Fitting a helical minibinder to a DUF4440 protein

The chemical problem at this site is one of mixed character: a helix, several strands and some loops present greasy side chains right beside charged ones. A binder has to cover the former without leaving the latter buried and unpaired. Our target is a DUF4440 domain-containing protein from Streptomyces, and we approach it with a small helical binder. Every structure and every effect on binding here comes from computation, not from experiment.

The target sequence: MGVRRWWRSRKASAQIERIVDAVNSGHALVADATAYEASGVRQGVAGVLEVYDDHVHFTANSELTAADGGWRTSRSQIAGVRDGDEPGELVIAFRTPGPFQTIVVTPFMHSDKWRTLAAG

The starting binder: MTVLDKLEELIKKVKKRKKDSKKVRKLEKFFRHIKAVLKVAKRKLKEEDFDDIDEEVFEEIKEKLAKRMIKSFAETNSELRPYFSSILQ

Each step makes substitutions in the parent, the best binder so far, and is judged against it. Substituted positions always belong to the binder.

1. The predicted outcome of F30->D and R68->A is no real change in binding. In the second helix, position 30 gives up its packing on target F108; in the third, alanine still touches target V20 but loses the salt bridge to D21. Other binder residues move onto F108, which may compensate. The parent stays.

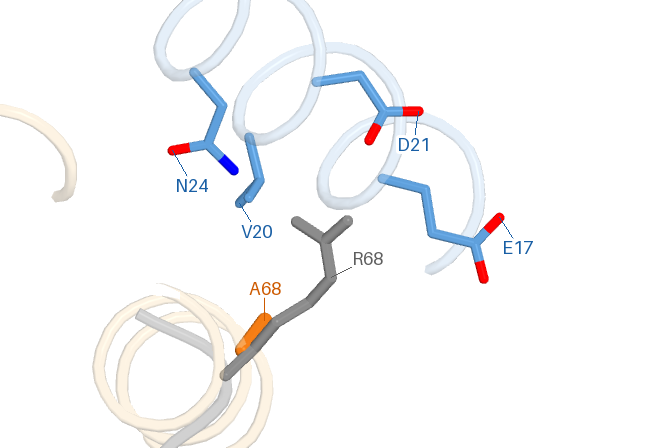
R68->A near target V20 and D21, with the old side chain gray, the new one orange and target residues blue. The close-ups each come from a single predicted structure, whose polar contacts are dashed; the description keeps to bonds found in a majority of the models.

2. With K26->E, R32->N and R43->F, the modelled hold on the target is essentially unchanged. The first two positions only graze the target. Phenylalanine 43 keeps arginine's packing on target H57 but cannot pair with E50. Binder K44 picks up that salt bridge, perhaps offsetting the loss. We keep the parent.

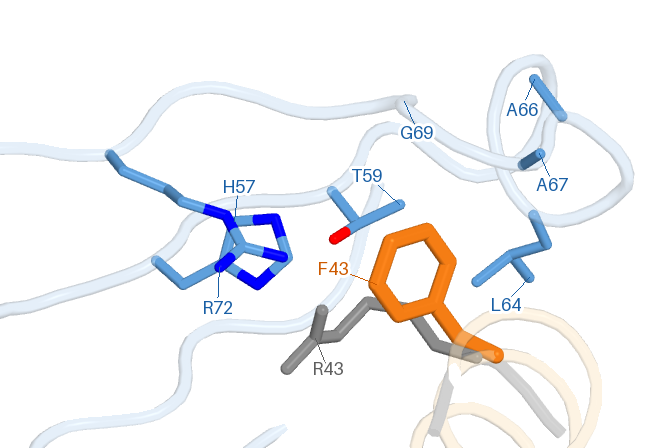
R43->F among target H57, T59 and G69.

3. Evaluated together, A41->M and I61->L are predicted to help binding. Alanine 41 hardly reaches target I16 and I19, whereas methionine lies against both. Leucine 61, in the third helix, keeps isoleucine's contacts with target A12 and I16. Fuller coverage of this greasy helix face is a plausible cause, though we cannot divide the credit. Both substitutions enter the new parent.

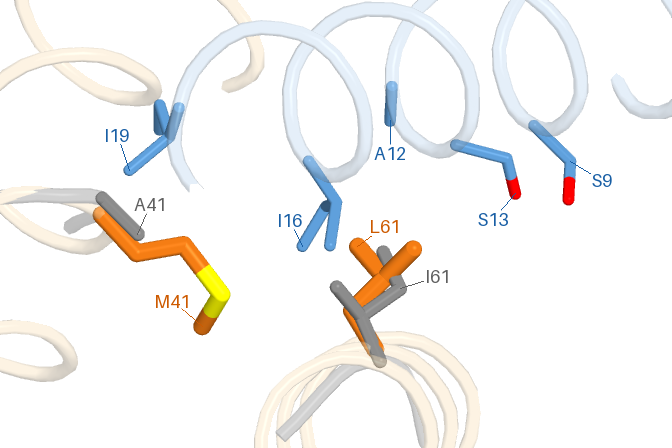
I61->L and A41->M beside target A12, I16 and I19.

4. After E48->D and F73->M, the computed affinity is about the same. The shorter aspartate keeps the hydrogen bond to target Q15 while shedding the packing against it, and methionine replaces the ring against target F108. Each apparently preserves enough of the original chemistry. Neither is kept.

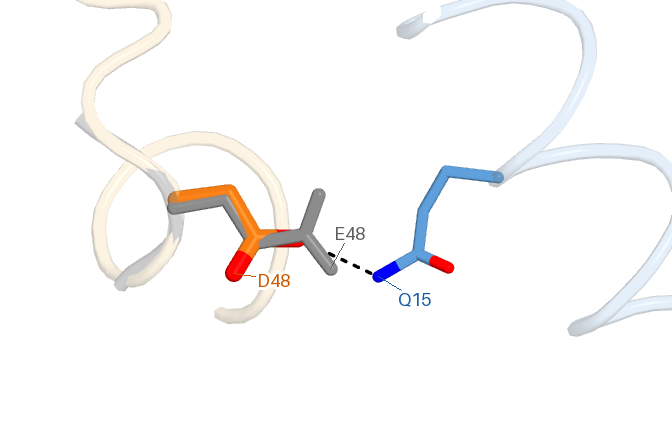
E48->D next to target Q15.

5. For L65->A and F73->M, the model expects binding to hold. Methionine again meets target F108. Alanine largely withdraws from target I16, where leucine sits in the parent, but binder L45 gains contact there, so neighbours may cover the gap. The parent is unchanged.

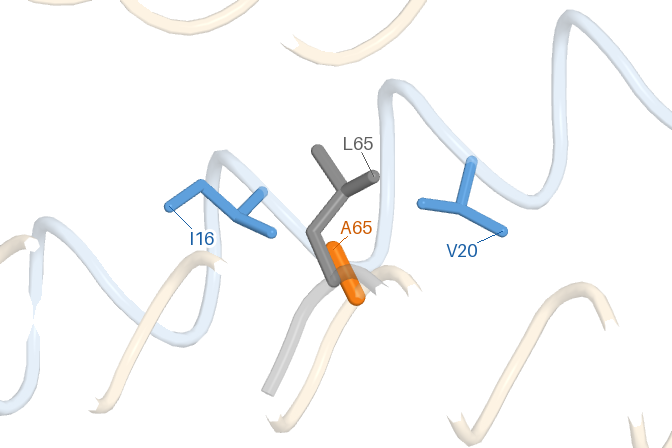
L65->A facing target I16 and V20.

6. The predicted outcome of V40->L and L45->V is a loss of binding. Leucine 40 adds target V48 to valine's contacts with V30 and E50, while the shortened residue 45 lets go of target A12. Binder V37 also loses target V23. Extra bulk at one point and too little reach at another may unsettle the second helix, and we discard the pair.

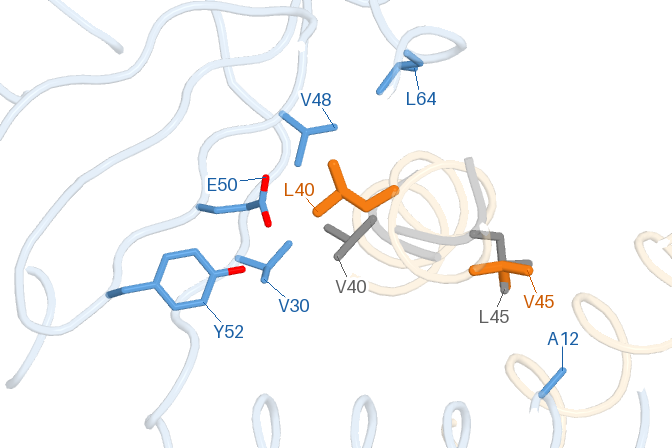
V40->L and L45->V with target A12, V30, V48 and E50.

7. With M41->I, V57->Y and S72->L, the predicted hold on the target loosens. Isoleucine still meets target I16 and I19, and tyrosine reaches target S9 where valine only brushes R5. Leucine 72, however, forfeits serine's hydrogen bond to target N24 and finds no steady replacement. That may contribute, as may the third helix losing some packing on target A12 and V20. The parent stands.

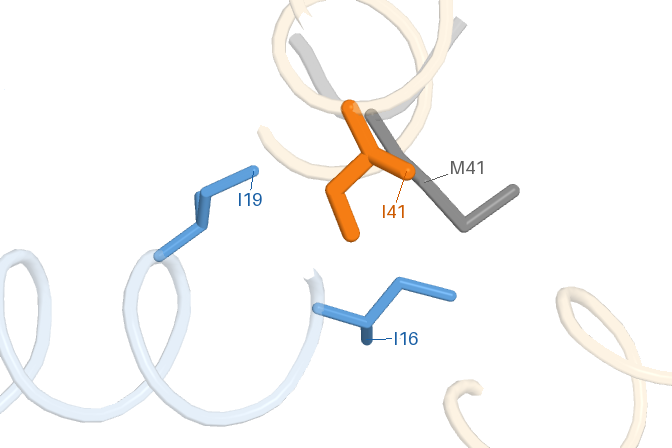
M41->I against target I16 and I19.

8. The combination of K39->A, K42->L and S72->A is computed to hurt binding. Lysine 39 does several jobs on the target: a salt bridge to D32, a hydrogen bond to N61, and packing on V48 and L64. Alanine retains only L64, which leucine 42 now also contacts more fully than its lysine does. Position 72 again loses its bond to target N24. The added grease seemingly cannot repay the polar losses, so nothing carries forward.

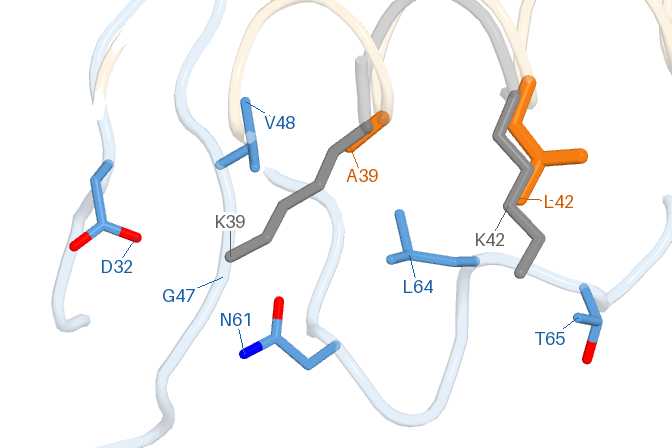
K39->A and K42->L near target D32, V48, N61 and L64.

9. After F30->S and L61->M, the expected affinity is much the same. Serine still touches target F108, and methionine covers target A12 and I16 as leucine does. Position 30 appears not to need a ring, and position 61 seems to accept another flexible hydrophobic chain. We stay with the parent.

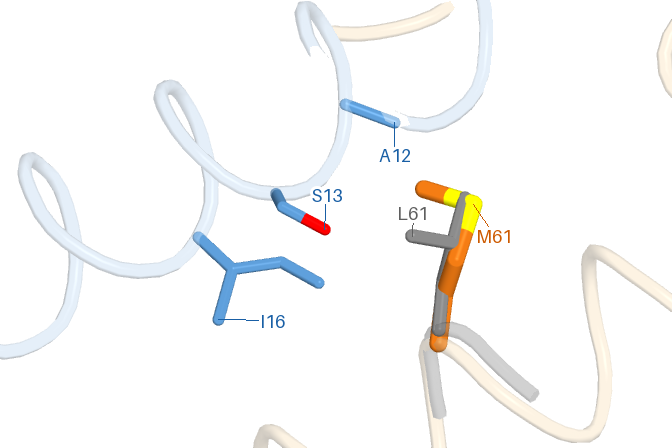
L61->M beside target A12, S13 and I16.

10. For F30->N and M69->Y, the model expects binding to fall sharply. Asparagine keeps contact with target F108, while tyrosine keeps methionine's contact with target V20 and even adds a hydrogen bond to N24. Yet binder V37 and M41 lose target V23 and I19, respectively. Perhaps the rigid ring displaces the neighbouring helix, though asparagine may share the blame. Both are dropped.

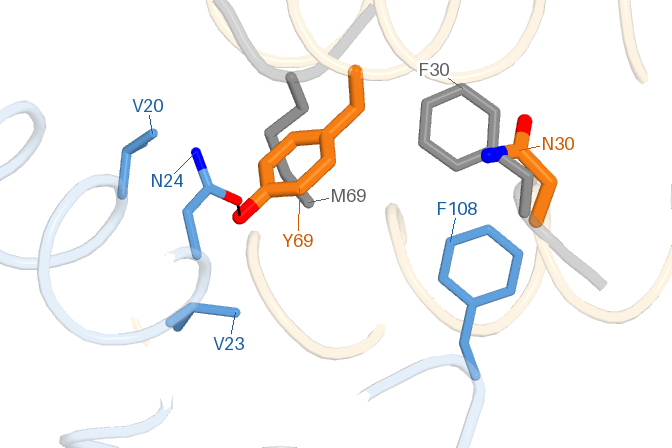
M69->Y and F30->N with target V20, N24 and F108.

11. The predicted outcome of V40->N and M69->W is a large loss of binding. Both keep their predecessors' partners on the target, V30 and E50 for position 40 and V20 for position 69, but binder K39 loses its salt bridge to target D32. An amide is probably costly to bury against valine, and for a second time a large ring at 69 accompanies a steep decline. The parent remains.

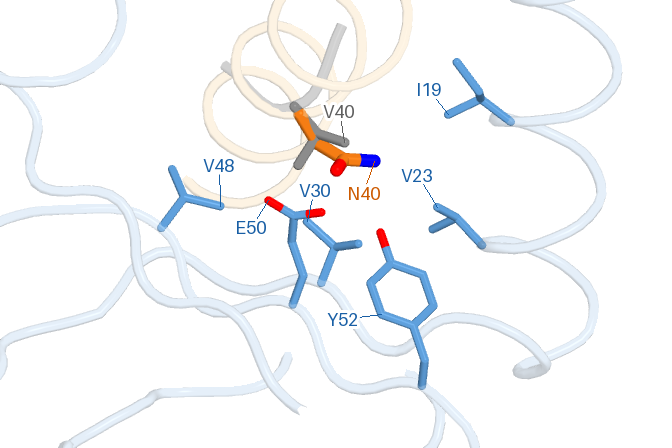
V40->N among target V30, V48 and E50.

12. With K42->S, R43->Q and L65->F, the modelled grip weakens. Serine abandons a marginal contact. Glutamine hydrogen-bonds to target T59 but loses arginine's hold on E50 and H57; binder K44 takes over E50, close to the like charge of target R72. Phenylalanine 65 spreads from target I16 onto E17 and V20, while binder R68 and M69 lose V20, which suggests crowding. We keep none of these.

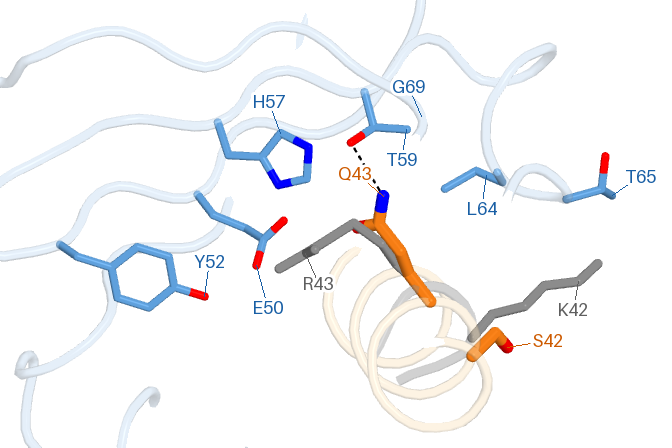
R43->Q and K42->S near target E50, H57, T59 and T65.

13. By computation, F30->V and M41->L neither help nor hurt binding. Valine stays against target F108, but leucine only skims target I16 and I19. Methionine's fuller packing therefore looks dispensable in this setting, a reason for caution in reading step 3. The parent is retained.

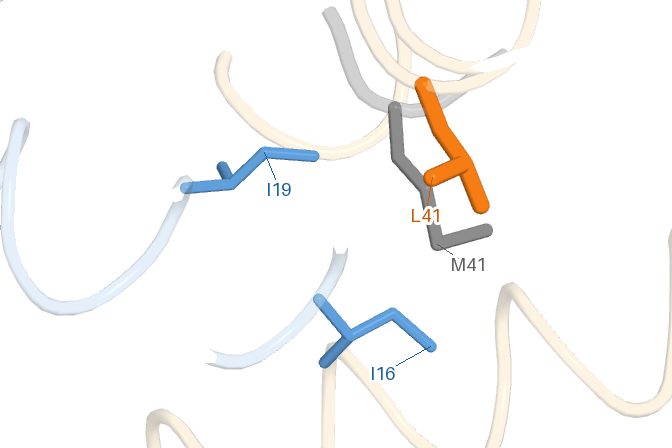
M41->L facing target I16 and I19.

14. After F30->A, F50->L and S72->F, the predicted affinity is higher. Alanine still touches target F108, and binder H33 gains a hydrogen bond to the backbone of target V30. In the loop between the second and third helices, leucine 50 keeps target K11 and A12 and adds R8. Phenylalanine 72 trades serine's hydrogen bond for packing on target N24 and M109, a reach that neither leucine nor alanine achieves there. Any of these could contribute, and all three substitutions pass into the new parent.

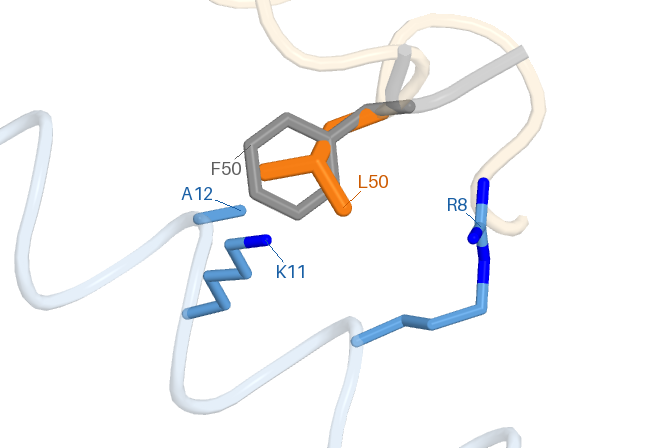
F50->L against target R8, K11 and A12.

15. For A30->N and R43->Q, the model expects binding to fall. Asparagine remains on target F108, but the backbone hydrogen bond made by binder H33 disappears. Glutamine leaves target E50, H57 and T59 for L64, and binder K44 again pairs with E50 near target R72, losing its bond to Y52. Since phenylalanine at 43 is tolerated in step 2, the lost packing on H57 may matter more than the charge. The parent stays.

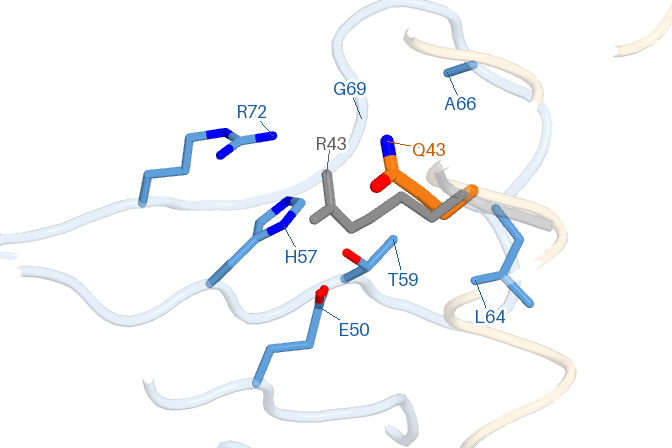
R43->Q with target E50, H57, T59 and L64.

16. The computed outcome of H33->N, K44->R and D49->Q is no appreciable change in binding. Asparagine preserves the bond to the backbone of target V30 and the contact with F108, but loses M109. Arginine keeps target I19 and Y52, exchanging contact with Q15 for a salt bridge to E50. Position 49 bonds to target R8 through backbone in both versions. Gains and losses seem to cancel, and the parent stands.

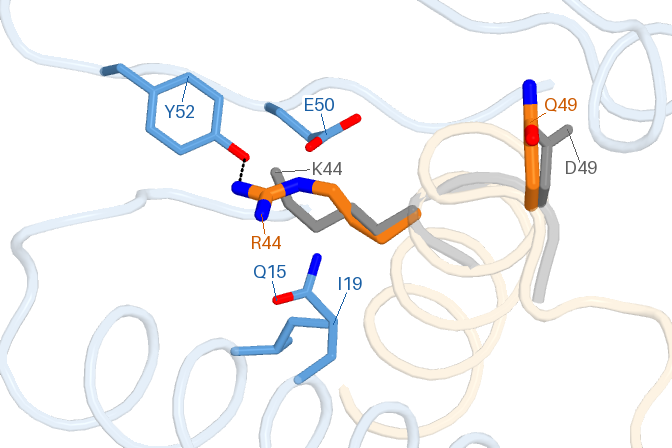
K44->R and D49->Q, shown with target Q15, I19, E50 and Y52.

17. With M41->A, D54->P and F72->Y, the predicted hold stays about level. Alanine mostly releases target I16, and proline in the loop removes the salt bridge to target R5. Tyrosine keeps the ring's packing on target N24 and M109 and adds a hydrogen bond to the N24 backbone. Either that bond compensates or the lost contacts count for little. These substitutions are not kept.

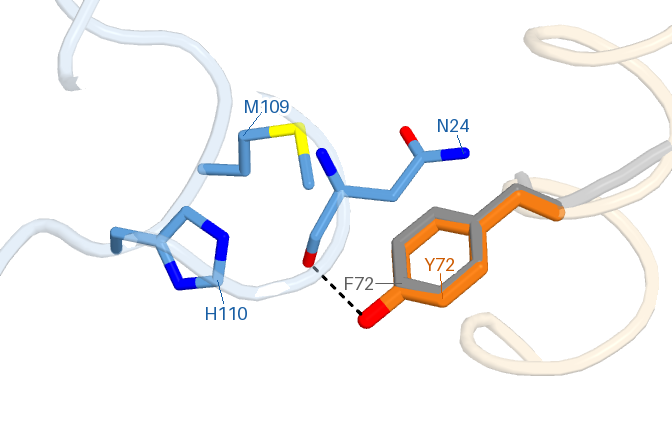
F72->Y beside target N24 and M109.

The best design is thus the one from step 14, carrying F30->A, A41->M, F50->L, I61->L and S72->F. It is predicted to bind far better than the starting binder, with a confidently modelled interface.

Its sequence: MTVLDKLEELIKKVKKRKKDSKKVRKLEKAFRHIKAVLKVMKRKLKEEDLDDIDEEVFEELKEKLAKRMIKFFAETNSELRPYFSSILQ

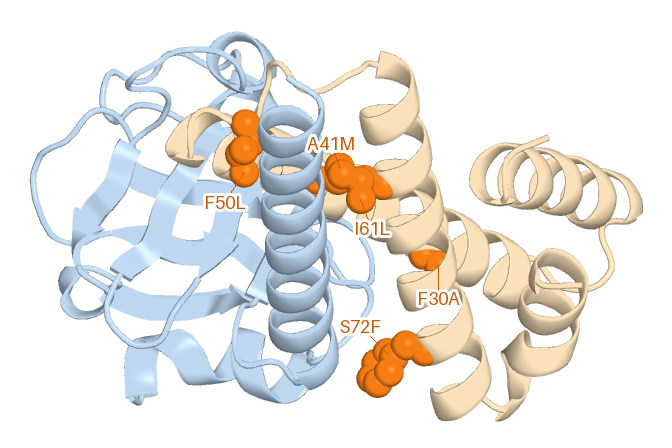
The whole final complex, with the target pale blue, the binder pale orange and the side chains that differ from the start as orange spheres.

So what does this target want? Because every step combines substitutions, preferences at single positions remain inferences. The predictions favor a hydrophobic core of moderate-sized side chains: binder V37 and V40 against target V23 and V30, and L45, L50, L61 and L65 along the target helix bearing A12, I16 and V20. They also favor an aromatic ring at binder position 72, lying on target N24 and M109.

Around that core, the favored designs keep long, partly polar side chains. Binder K39 pairs with target D32 and N61, and binder R43 pairs with target E50 while lying across H57, although a ring can stand in there. Binder positions 33 and 44 supply hydrogen bonds to the target's V30 backbone and Y52. There is latitude at position 41, which takes methionine, leucine or alanine, and at position 30, where a small residue suffices.

The predictions argue against large rings at 69 or 65, leucine or asparagine at 40, shortening K39 or L45, glutamine at 43, and possibly asparagine at 30. Above all, they favor side chains that reach the target without disturbing their neighbours' contacts.